# Notebook: an antibody Fv against a bacterial fibronectin type III domain-containing protein

Target, a fibronectin type III domain-containing protein from a Deltaproteobacteria bacterium: MRSVIFVAILGLVAACGSEHGDAAAPPVAPTNLAVSNVGGGGHLTWKDNSDNEDHFMVLRKPMGGAYDDVATVDFNGTQYHDSSVVTGTTYVYQIMAMNSAGETTSNEVTFTP

Starting antibody Fv, numbered sequentially along each chain: VH: EVQLVQSGAEVKKPGASVKVSCKASGYTFTSYFMYWVRQAPGQGLEWIGEIFISRGLKNFNEKFKSRATLTVDTSTSTAYLELSSLRSEDTAVYYCARKSRKDYWGQGTLVTVSS VL: DIQMTQSPSSLSASVGDRVTITCKASQNIYGELAWFQQKPGKAPKGLIYSASILQSGVPSRFSGSGSGTDFTLTISSLQPEDFATYYCQQLATGSRTFGQGTKVEIK

The two are predicted to dock like this:
């Protein structure tokens, strides 16, 4: 009873929160991250499952390496084109949805240009 | 209430540096981009750079990359733009802005560079 | 760097007119474009991001469209408070380039 009411209240606040400042809850994670070869670059697409993210961060790592912050995408964005990849190198991508309350990450995808 | 309050007007000679401050309030300072833009008198907007404090991410317009420094002081929730090797064409109003689903802008800081 | 070219550089219009401003990118920016309004002596105000999404509190008479290289800001029925200068900005790369601006003046 108390937990259900608290969750419902947080959900409503999160849906309305960003007009004056900080978000009440993290974004719901993006899903369905996919990558295709477009012009020798990696073209990313994903499903935006939230209405309270401030940005998406494009995370990329070479296989076996550590993630770097490659780019930001504005809220409600669902795509990014990575023209900085090196032919023959295998990369792993992940999309992070972000607001002031936290961060959530998509599935990973692997791409060799 | 989200507010960005910038430092006062500056008059500088060519070759000097200027450091413009932008004090933030009403939000979690480290969780947003701080964006810097300038506008010379009678001219359009020119993006200088941005900083995302919690991740240490900085991006610069190539035009300014060698002369512009973006820093923050998280204890005072203050962002700084420093521009070195000033020239007369650096005379402009300098703005900070918080970029998110709703943007908030500082009031602007006039920097005048004259001999 | 990506160059952003606005057309026209200025225009004269009357209250109630439909106004269309275009912005052209020198290379594909997909949908990573914002529009700003600026009145004399004031800081810019964000209007549209991701080419077509209105910022909170922006009147529905403002709309944006386009993808790739060609983008449009439309004001469906110009109001007295809309006389201002309008800028596009690309956000696809780290250069974050503004267009040169379009001044909308009273006829």
């Amino acid at each position: 009873m108390r937990s259900v009411i608290f969750v419902a209240i947080l959900g409503l606040v999160a849906a309305c929160g960003s007009e004056h400042g900080d978000a009440a809850a993290p974004p719901v994670a993006p899903t369905n991250l996919a990558v295709s070869n477009v012009g020798g670059g990696g073209h990313l697409t994903w499903k935006d499952n939230s209405d309270n993210e401030d940005h998406f961060m494009v995370l990329r790592k070479p296989m076996g390496g550590a993630y770097d912050d490659v780019a930001t995408v504005d809220f409600n964005g669902t795509q990014y084109h990575d023209s900085s990849v090196v032919t023959g190198t295998t990369y792993v991508y992940q999309i992070m949805a972000m607001n002031s309350a936290g961060e959530t990450t998509s599935n990973e995808v692997t791409f060799t240009p | 209430e989200v507010q960005l309050v910038q430092s006062g007007a500056e008059v500088k000679k060519p070759g000097a540096s200027v450091k413009v401050s932008c004090k933030a309030s009403g939000y979690t300072f480290t969780s947003y981009f701080m964006y810097w833009v300038r506008q010379a008198p009678g001219q359009g907007l020119e993006w200088i750079g941005e900083i995302f404090i919690s991740r240490g991410l900085k991006n610069f317009n190539e035009k300014f990359k060698s002369r512009a420094t973006l820093t923050v002081d998280t204890s005072t929730s203050t962002a700084y733009l420093e521009l070195s090797s000033l020239r007369s064409e650096d005379t402009a109003v300098y703005y900070c802005a918080r970029k998110s689903r709703k943007d908030y802008w500082g009031q602007g800081t006039l920097v005048t560079v004259s001999s | 760097d990506i160059q952003m070219t606005q057309s026209p550089s200025s225009l004269s219009a009357s209250v109630g007119d439909r106004v269309t401003i275009t912005c052209k990118a020198s290379q594909n920016i997909y949908g990573e474009l914002a529009w700003f309004q600026q009145k004399p002596g004031k800081a810019p105000k964000g209007l549209i991001y991701s080419a077509s999404i209105l910022q909170s509190g922006v009147p529905s008479r403002f709309s944006g469209s386009g993808s790739g290289t060609d983008f449009t800001l439309t004001i469906s029925s110009l109001q007295p408070e809309d006389f201002a200068t309008y800028y596009c900005q690309q956000l696809a790369t780290g250069s974050r380039t503004f267009g040169q601006g379009t001044k909308v003046e009273i006829k």

All structures and binding outcomes in these notes were computed; none was measured.

## 1. Heavy T28→Y/R98→Y

The first design carried two swaps in the heavy chain. T28, in CDR-H1, hydrogen-bonded to the target's loop residue D22 through both its backbone and its side chain. R98, at the start of CDR-H3, only grazed the target's G21.

The complex between the target and the T28→Y/R98→Y variant was predicted to bind less tightly than the current lead, so the starting design stayed in place. Y28 packed on the target's S100 instead of bonding to D22, and Y98 held no steady contact. Heavy Y32 also lost its hydrogen bonds to D22 and S100. The likely reason is this loss of polar contacts, though the two swaps can't be separated.

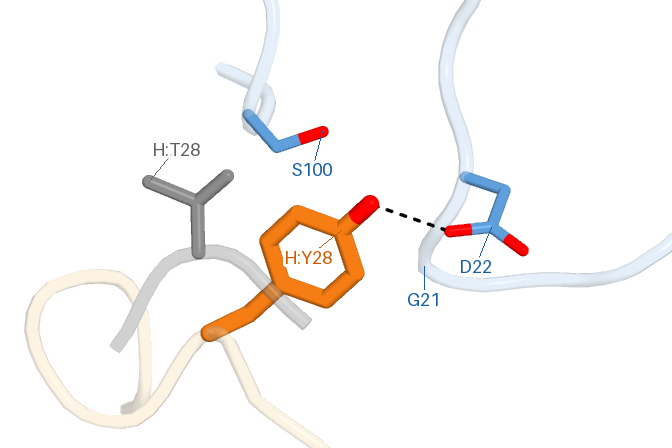
Close-up of heavy T28→Y, with the old side chain in gray, the new one in orange and the target's G21, D22 and S100 in blue. Dashes in these pictures mark polar contacts in a single prediction; the description keeps to bonds found in a majority of the models.

## 2. Heavy G26→T/Y32→S

Both swaps fell in CDR-H1. G26 brushed the target's H20 and G21. Y32 did much more: its side chain hydrogen-bonded to the backbone of G21 and to D22 and S100, and its ring packed on S100.

With G26→T/Y32→S applied, binding was predicted to go down, and the current lead was kept. S32 only grazed the target's H55, T26 touched nothing steadily, and the modelled pose shifted. Heavy T28 lost its bonds to D22 as well. Serine is probably too small to replace what the tyrosine reached, although G26→T may have contributed.

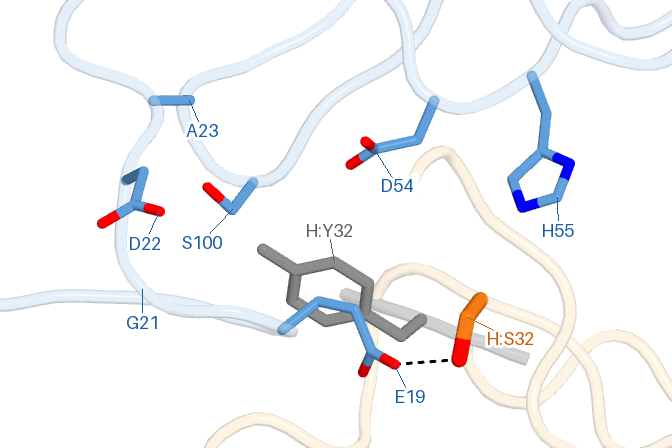
Close-up of heavy Y32→S, with the target's G21, D22, H55 and S100 among the residues drawn.

## 3. Heavy R101→Y/light Y30→H

This design changed both chains. Heavy R101, in CDR-H3, formed a salt bridge with the target's E53, hydrogen-bonded to the backbone of D51 and E53, and packed on N52, E53 and F75. Light Y30, in CDR-L1, packed on the target's H43, Q79 and H81 and hydrogen-bonded to H81.

With R101→Y/Y30→H in place, predicted binding fell by a large margin, and the swaps were dropped. The model gave no placement reliable enough to read new contacts from. Tyrosine has no positive charge to pair with E53, which may be part of the reason, but this pair doesn't show which swap did the damage.

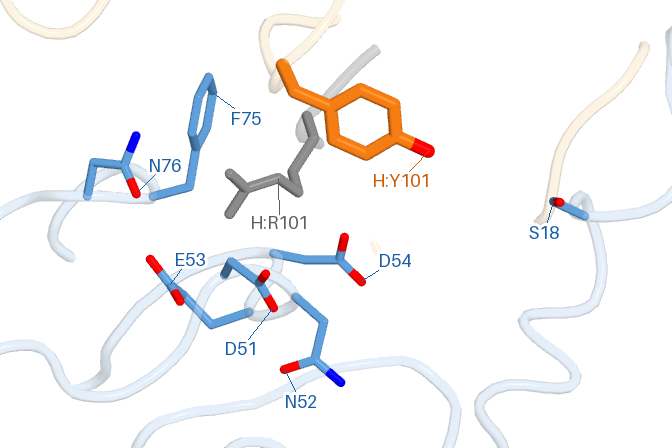
Close-up of heavy R101→Y, with the target's D51, N52, E53, D54, F75 and N76 among the residues drawn.

## 4. Heavy R55→H/light Y30→H

Heavy R55, in CDR-H2, formed salt bridges with two acidic strand residues of the target, D69 and E103. Light Y30 again gave up its contacts with H43, Q79 and H81.

Predicted affinity after R55→H/Y30→H stood far below that of the current lead, which remained unchanged. H55 still hydrogen-bonded to D69 and E103 and packed on M98, but the salt bridges were gone. Light H30 reached only Q79, and the pose shifted. Histidine carries a full positive charge less reliably than arginine, so it may suit this acidic pair less well; the loss at light 30 is an equally open explanation.

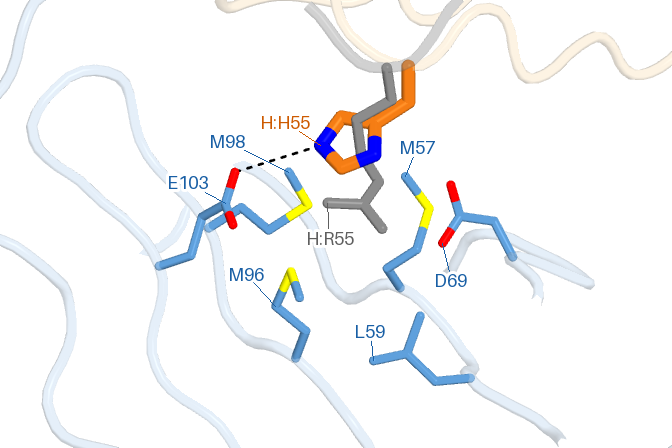
Close-up of heavy R55→H, with the target's D69, M98 and E103 among the residues drawn.

## 5. Light Y30→N

Here light Y30 was swapped alone. In the current lead its ring lay against the target's H43, Q79 and H81, with a hydrogen bond to H81.

All told, the Y30→N variant was predicted to bind the target much more weakly, and it was not carried forward. N30 packed on and hydrogen-bonded to Q79 but no longer met H43 or H81. Asparagine is smaller and has no aromatic ring, which probably explains the lost coverage. Contacts elsewhere moved too: heavy S100 came away from D54, and light S50 lost its hydrogen bond to the backbone of F75.

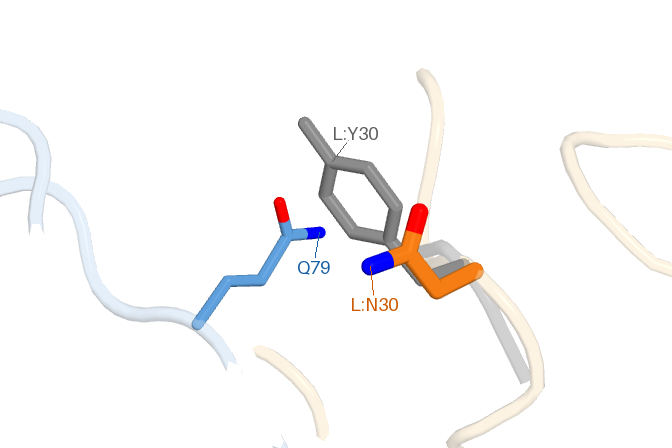
Close-up of light Y30→N beside the target's Q79, with the old binder laid onto the new pose.

## 6. Heavy T28→Y/light L91→N

Heavy T28 was again the residue hydrogen-bonded to the target's D22. Light L91, in CDR-L3, only skimmed D74.

The complex between the target and the T28→Y/L91→N variant was predicted to bind about as tightly as the current lead, so the lead didn't change. Y28 packed on D22 without the old hydrogen bonds, while N91 lightly touched T72, V73 and D74. Heavy Y32 and R98 gained hydrogen bonds to the backbone of D22 and H20 respectively, and Y32 lost its bond to S100. These gains and losses may roughly cancel.

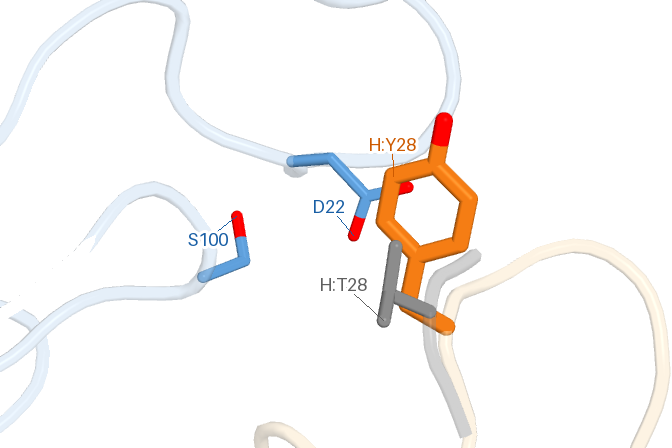
Close-up of heavy T28→Y, with the target's D22 and S100.

## 7. Heavy Y27→R/T28→D

These neighbors sit in CDR-H1. Y27 skimmed the target's G21 and D22, and T28 made its two kinds of hydrogen bond to D22.

With Y27→R/T28→D applied, binding was predicted to go down, and the current lead stood. R27 did form a salt bridge with D22, but D28 packed only on G21. The pose shifted, and heavy Y32 lost its contacts with D22 and S100. Putting an acid at 28, close to the acidic D22, probably invited repulsion, though the effect of each swap remains unseparated.

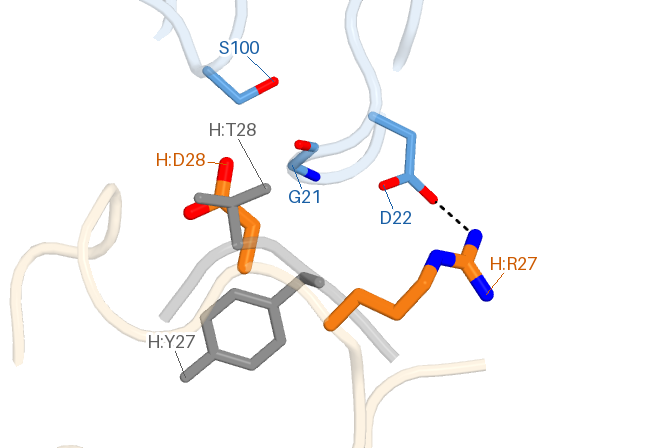
Close-up of heavy Y27→R/T28→D, with the target's G21, D22 and S100.

## 8. Heavy G26→N/L57→F

G26, in CDR-H1, lay lightly against the target's H20 and G21. L57, in CDR-H2, packed on M57, a strand residue of the target.

With G26→N/L57→F in place, predicted binding rose, and the design became the current lead. F57 packed on M57, D69, V70, A71 and T72, a much wider stretch of strand than leucine had covered. N26 made no steady contact. The larger aromatic side chain is the likelier source of the gain, but the swaps were not tested apart.

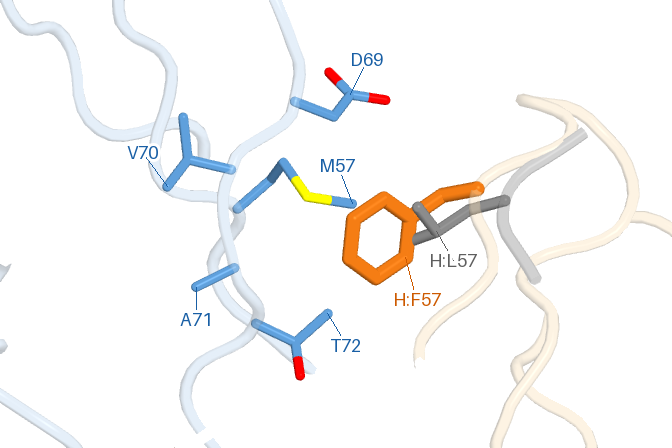
Close-up of heavy L57→F, with the target's M57, D69, V70, A71 and T72.

## 9. Heavy R101→Q

Heavy R101 was changed alone. It still held the target's E53 by a salt bridge, bonded to the backbone of D51 and E53, and packed on N52, E53 and F75.

Predicted affinity after R101→Q stood far below that of the current lead, and arginine was kept. No trustworthy placement emerged, so the new contacts can't be read. Glutamine is polar but uncharged, so it can't form the salt bridge with E53; that is the plainest likely reason.

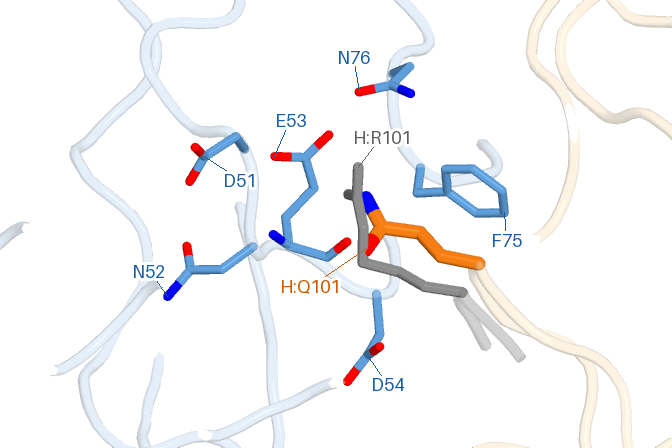
Close-up of heavy R101→Q laid onto the earlier design's pose, with the target's D51, N52, E53, D54, F75 and N76.

## 10. Heavy Y32→W/light E32→W

Heavy Y32 hydrogen-bonded to the backbone of the target's G21 and to D22, and packed on S100. Light E32, in CDR-L1, grazed V73, G77 and Q79.

All told, the Y32→W/E32→W variant was predicted to bind the target more weakly, and the current lead held. Heavy W32 packed on G21, D54 and S100 but made no hydrogen bonds. Light W32 packed on V73, G77, Q79 and Y80, while neighboring light Y30 lost H81. More packing evidently didn't compensate, perhaps because the polar contacts of heavy Y32 were lost.

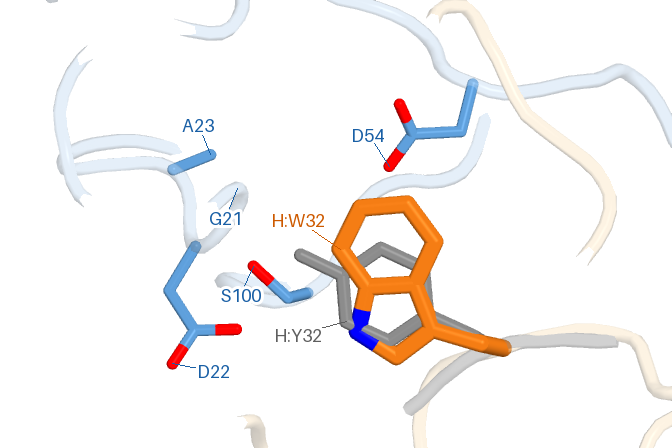
Close-up of heavy Y32→W, with the target's G21, D22, D54 and S100 among the residues drawn.

## 11. Heavy T28→Y/S100→K

T28 bonded to the target's D22 as before. Heavy S100, in CDR-H3, packed on the target's D54.

The complex between the target and the T28→Y/S100→K variant was predicted to bind less tightly than the current lead, and neither swap was kept. Y28 packed on G21 and D22 and kept a side-chain hydrogen bond to D22. K100 packed on D54 without a salt bridge. Meanwhile heavy Y32 lost its bond to D22 and its packing on the target's S100. That disturbance may explain the result, but the swap responsible is unclear.

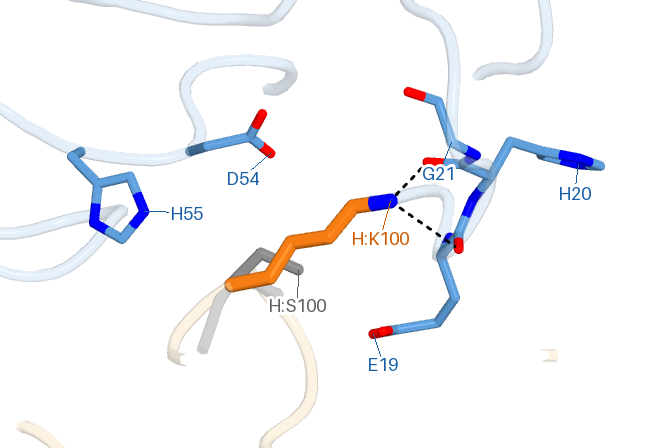
Close-up of heavy S100→K, with the target's G21, D54 and H55 among the residues drawn.

## 12. Heavy F33→I

F33, in CDR-H1, packed on the target's H55 and T72. This swap was made alone.

With F33→I applied, binding was predicted to go up, and the variant became the current lead. I33 packed on the same two residues. Around it, heavy F52 gained packing on M57, and R101 gained a backbone hydrogen bond to D54. A smaller, non-aromatic side chain may let the neighbors settle better while keeping the greasy contact.

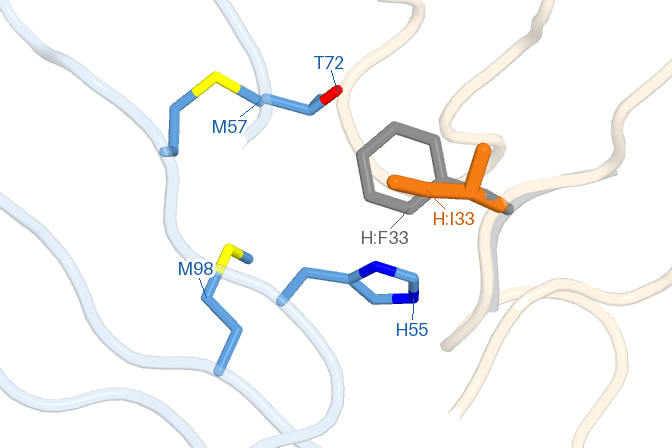
Close-up of heavy F33→I, with the target's H55, M57, T72 and M98.

## 13. Heavy S31→Y

Heavy S31, in CDR-H1, packed on the target's loop residue S100. The swap put a much larger aromatic residue there.

With S31→Y in place, predicted binding fell, and serine was retained. Y31 packed on S100 just as the serine had, and no other contact changed. The contacts therefore don't explain the drop.

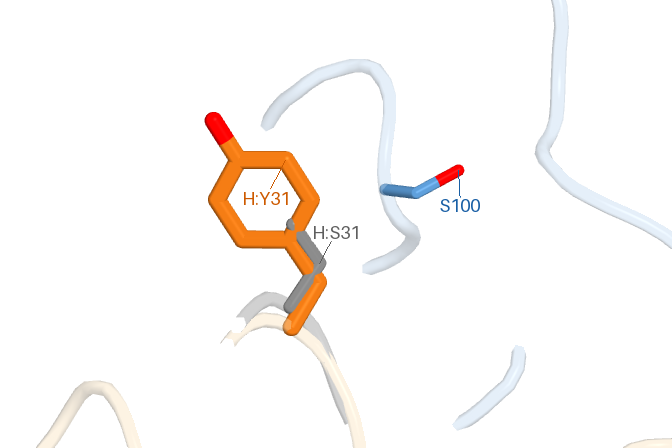
Close-up of heavy S31→Y beside the target's S100.

## 14. Heavy R101→Y

In the current lead, heavy R101 bridged to the target's E53, hydrogen-bonded to N76 and to the backbone of D51 and E53, and packed on D51, N52, E53 and F75. Its own backbone bonded to D54.

Predicted affinity after R101→Y stood far below that of the current lead, which was left as it was. Y101 packed on F75 and made none of the other contacts. The aromatic ring suited F75, but it probably couldn't replace a charged side chain that also served E53 and the surrounding loop.

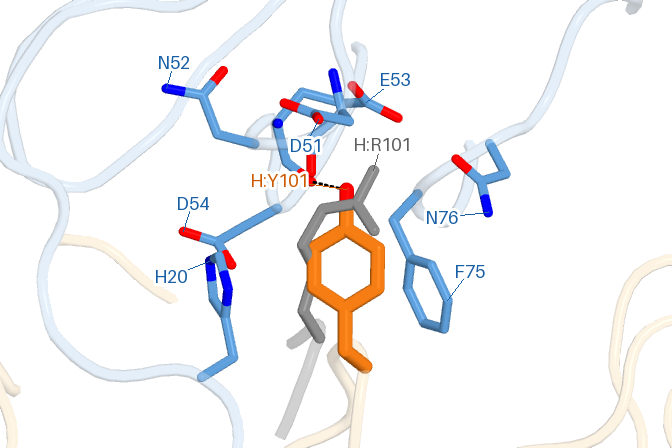
Close-up of heavy R101→Y, with the target's D51, N52, E53, D54, F75 and N76 among the residues drawn.

## 15. Heavy R55→I/S100→P

Heavy R55 formed salt bridges with the target's D69 and E103 and packed on D69 and M98. Heavy S100 packed on D54.

All told, the R55→I/S100→P variant was predicted to bind the target far more weakly, and it was set aside. The model found no dependable placement, so there were no new contacts to interpret. Isoleucine can't pair with D69 or E103, a probable cause, but proline at 100 may have added to the loss.

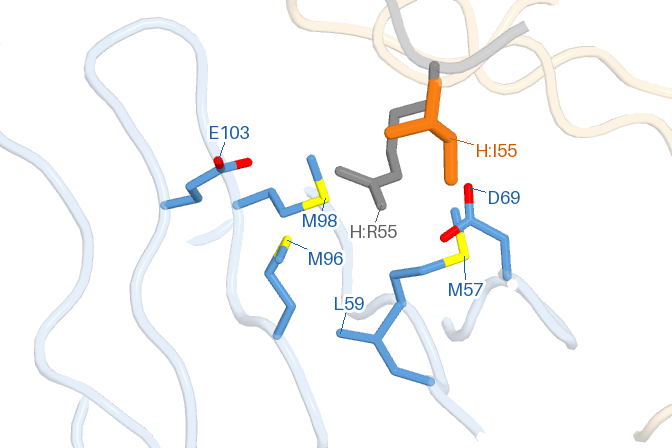
Close-up of heavy R55→I laid onto the earlier design's pose, with the target's D69, M96, M98 and E103 among the residues drawn.

## 16. Heavy I33→N/R101→M

I33 packed on the target's H55 and T72. R101 held its salt bridge to E53 and its web of hydrogen bonds around D51 to D54 and N76.

The complex between the target and the I33→N/R101→M variant was predicted to bind far less tightly than the current lead, so both original residues stayed. N33 only grazed H55. M101 still packed on D51, N52 and F75, but its salt bridge and hydrogen bonds were gone. Methionine's lack of charge is a likely reason, with the polar N33 possibly adding to the loss.

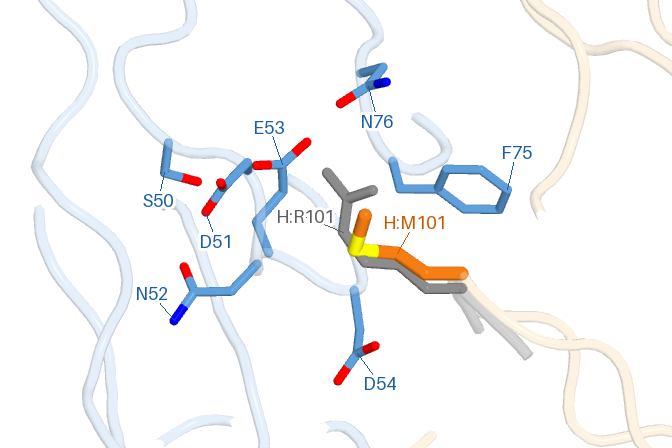
Close-up of heavy R101→M, with the target's D51, N52, E53, D54, F75 and N76 among the residues drawn.

## 17. Light E32→R

Light E32 skimmed the target's V73 and Q79. The swap reversed its charge.

With E32→R applied, binding was predicted to stay about flat, and the current lead was unchanged. R32 formed a salt bridge with D74 and hydrogen-bonded to the backbone of F75, while heavy R101 lost its bond to N76. The contacts don't show clearly why a new salt bridge brought no net gain.

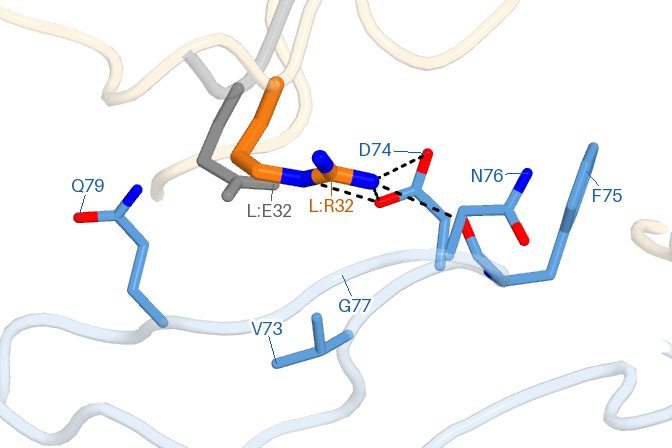
Close-up of light E32→R, with the target's V73, D74, F75 and Q79 among the residues drawn.

## 18. Heavy F52→L/light E32→Q

Heavy F52, in CDR-H2, packed on the target's H55, M57 and M98. Light E32 made only light contact with V73 and Q79.

With F52→L/E32→Q in place, predicted binding rose, and the design became the current lead. L52 kept H55 and M98 but gave up M57. Q32 lightly touched V73, D74 and Q79. Heavy R55 gained packing on M96, and light L91 gained packing on D74. These changes don't settle which swap helped.

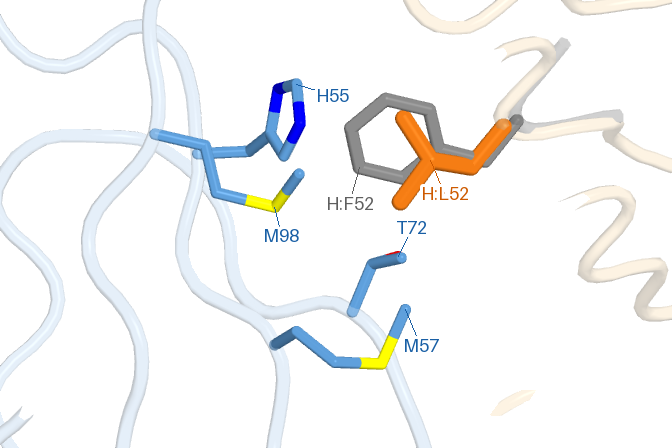
Close-up of heavy F52→L, with the target's H55, M57, T72 and M98.

## Where the series ended

The last lead was the overall best, predicted to bind far more strongly than the starting design. It combined heavy G26→N, F33→I, F52→L and L57→F with light E32→Q: VH: EVQLVQSGAEVKKPGASVKVSCKASNYTFTSYIMYWVRQAPGQGLEWIGEILISRGFKNFNEKFKSRATLTVDTSTSTAYLELSSLRSEDTAVYYCARKSRKDYWGQGTLVTVSS VL: DIQMTQSPSSLSASVGDRVTITCKASQNIYGQLAWFQQKPGKAPKGLIYSASILQSGVPSRFSGSGSGTDFTLTISSLQPEDFATYYCQQLATGSRTFGQGTKVEIK

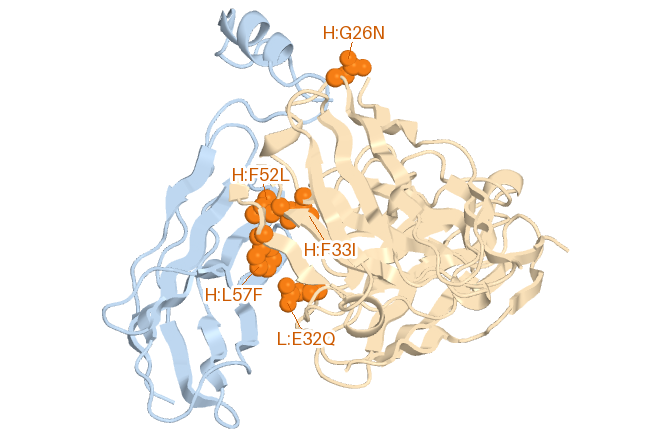
The whole final complex, with the target in pale blue, the binder in pale orange and the side chains that differ from the start as orange spheres.

## What this target wants from a binder

The predictions favor arginine at heavy 101, facing the target's D51 to D54 loop and F75. Glutamine and tyrosine each failed there alone, and methionine failed alongside another swap, so neither polarity, an aromatic ring nor greasy length seems enough without the charge. Arginine also looks best at heavy 55, between D69 and E103, though its replacements were tested only in pairs.

Between these charged anchors, the target's strands favor fitted greasy side chains: isoleucine at heavy 33, and apparently phenylalanine at 57 and leucine at 52. Only the isoleucine was isolated. Bigger is not a general rule, since phenylalanine accompanied a gain at 57 but was improved upon at 33.

Near D22 and S100 of the target, heavy Y32 is worth keeping for its mix of ring and hydrogen bonds; serine and tryptophan both came with losses, each in a pair. Heavy 31 favors small serine over tyrosine. Heavy T28 bonds well to D22, but tyrosine there gave mixed results in pairs, and aspartate came with a loss. On the light chain, Y30 should keep its broad aromatic contact with H43 and Q79, as asparagine alone was costly. Light 32 is more tolerant: arginine changed little, and glutamine belongs to the best design.

The main things to avoid are removing the arginines that face acidic residues, shrinking the key tyrosines, and counting on added bulk or one new salt bridge to improve predicted binding.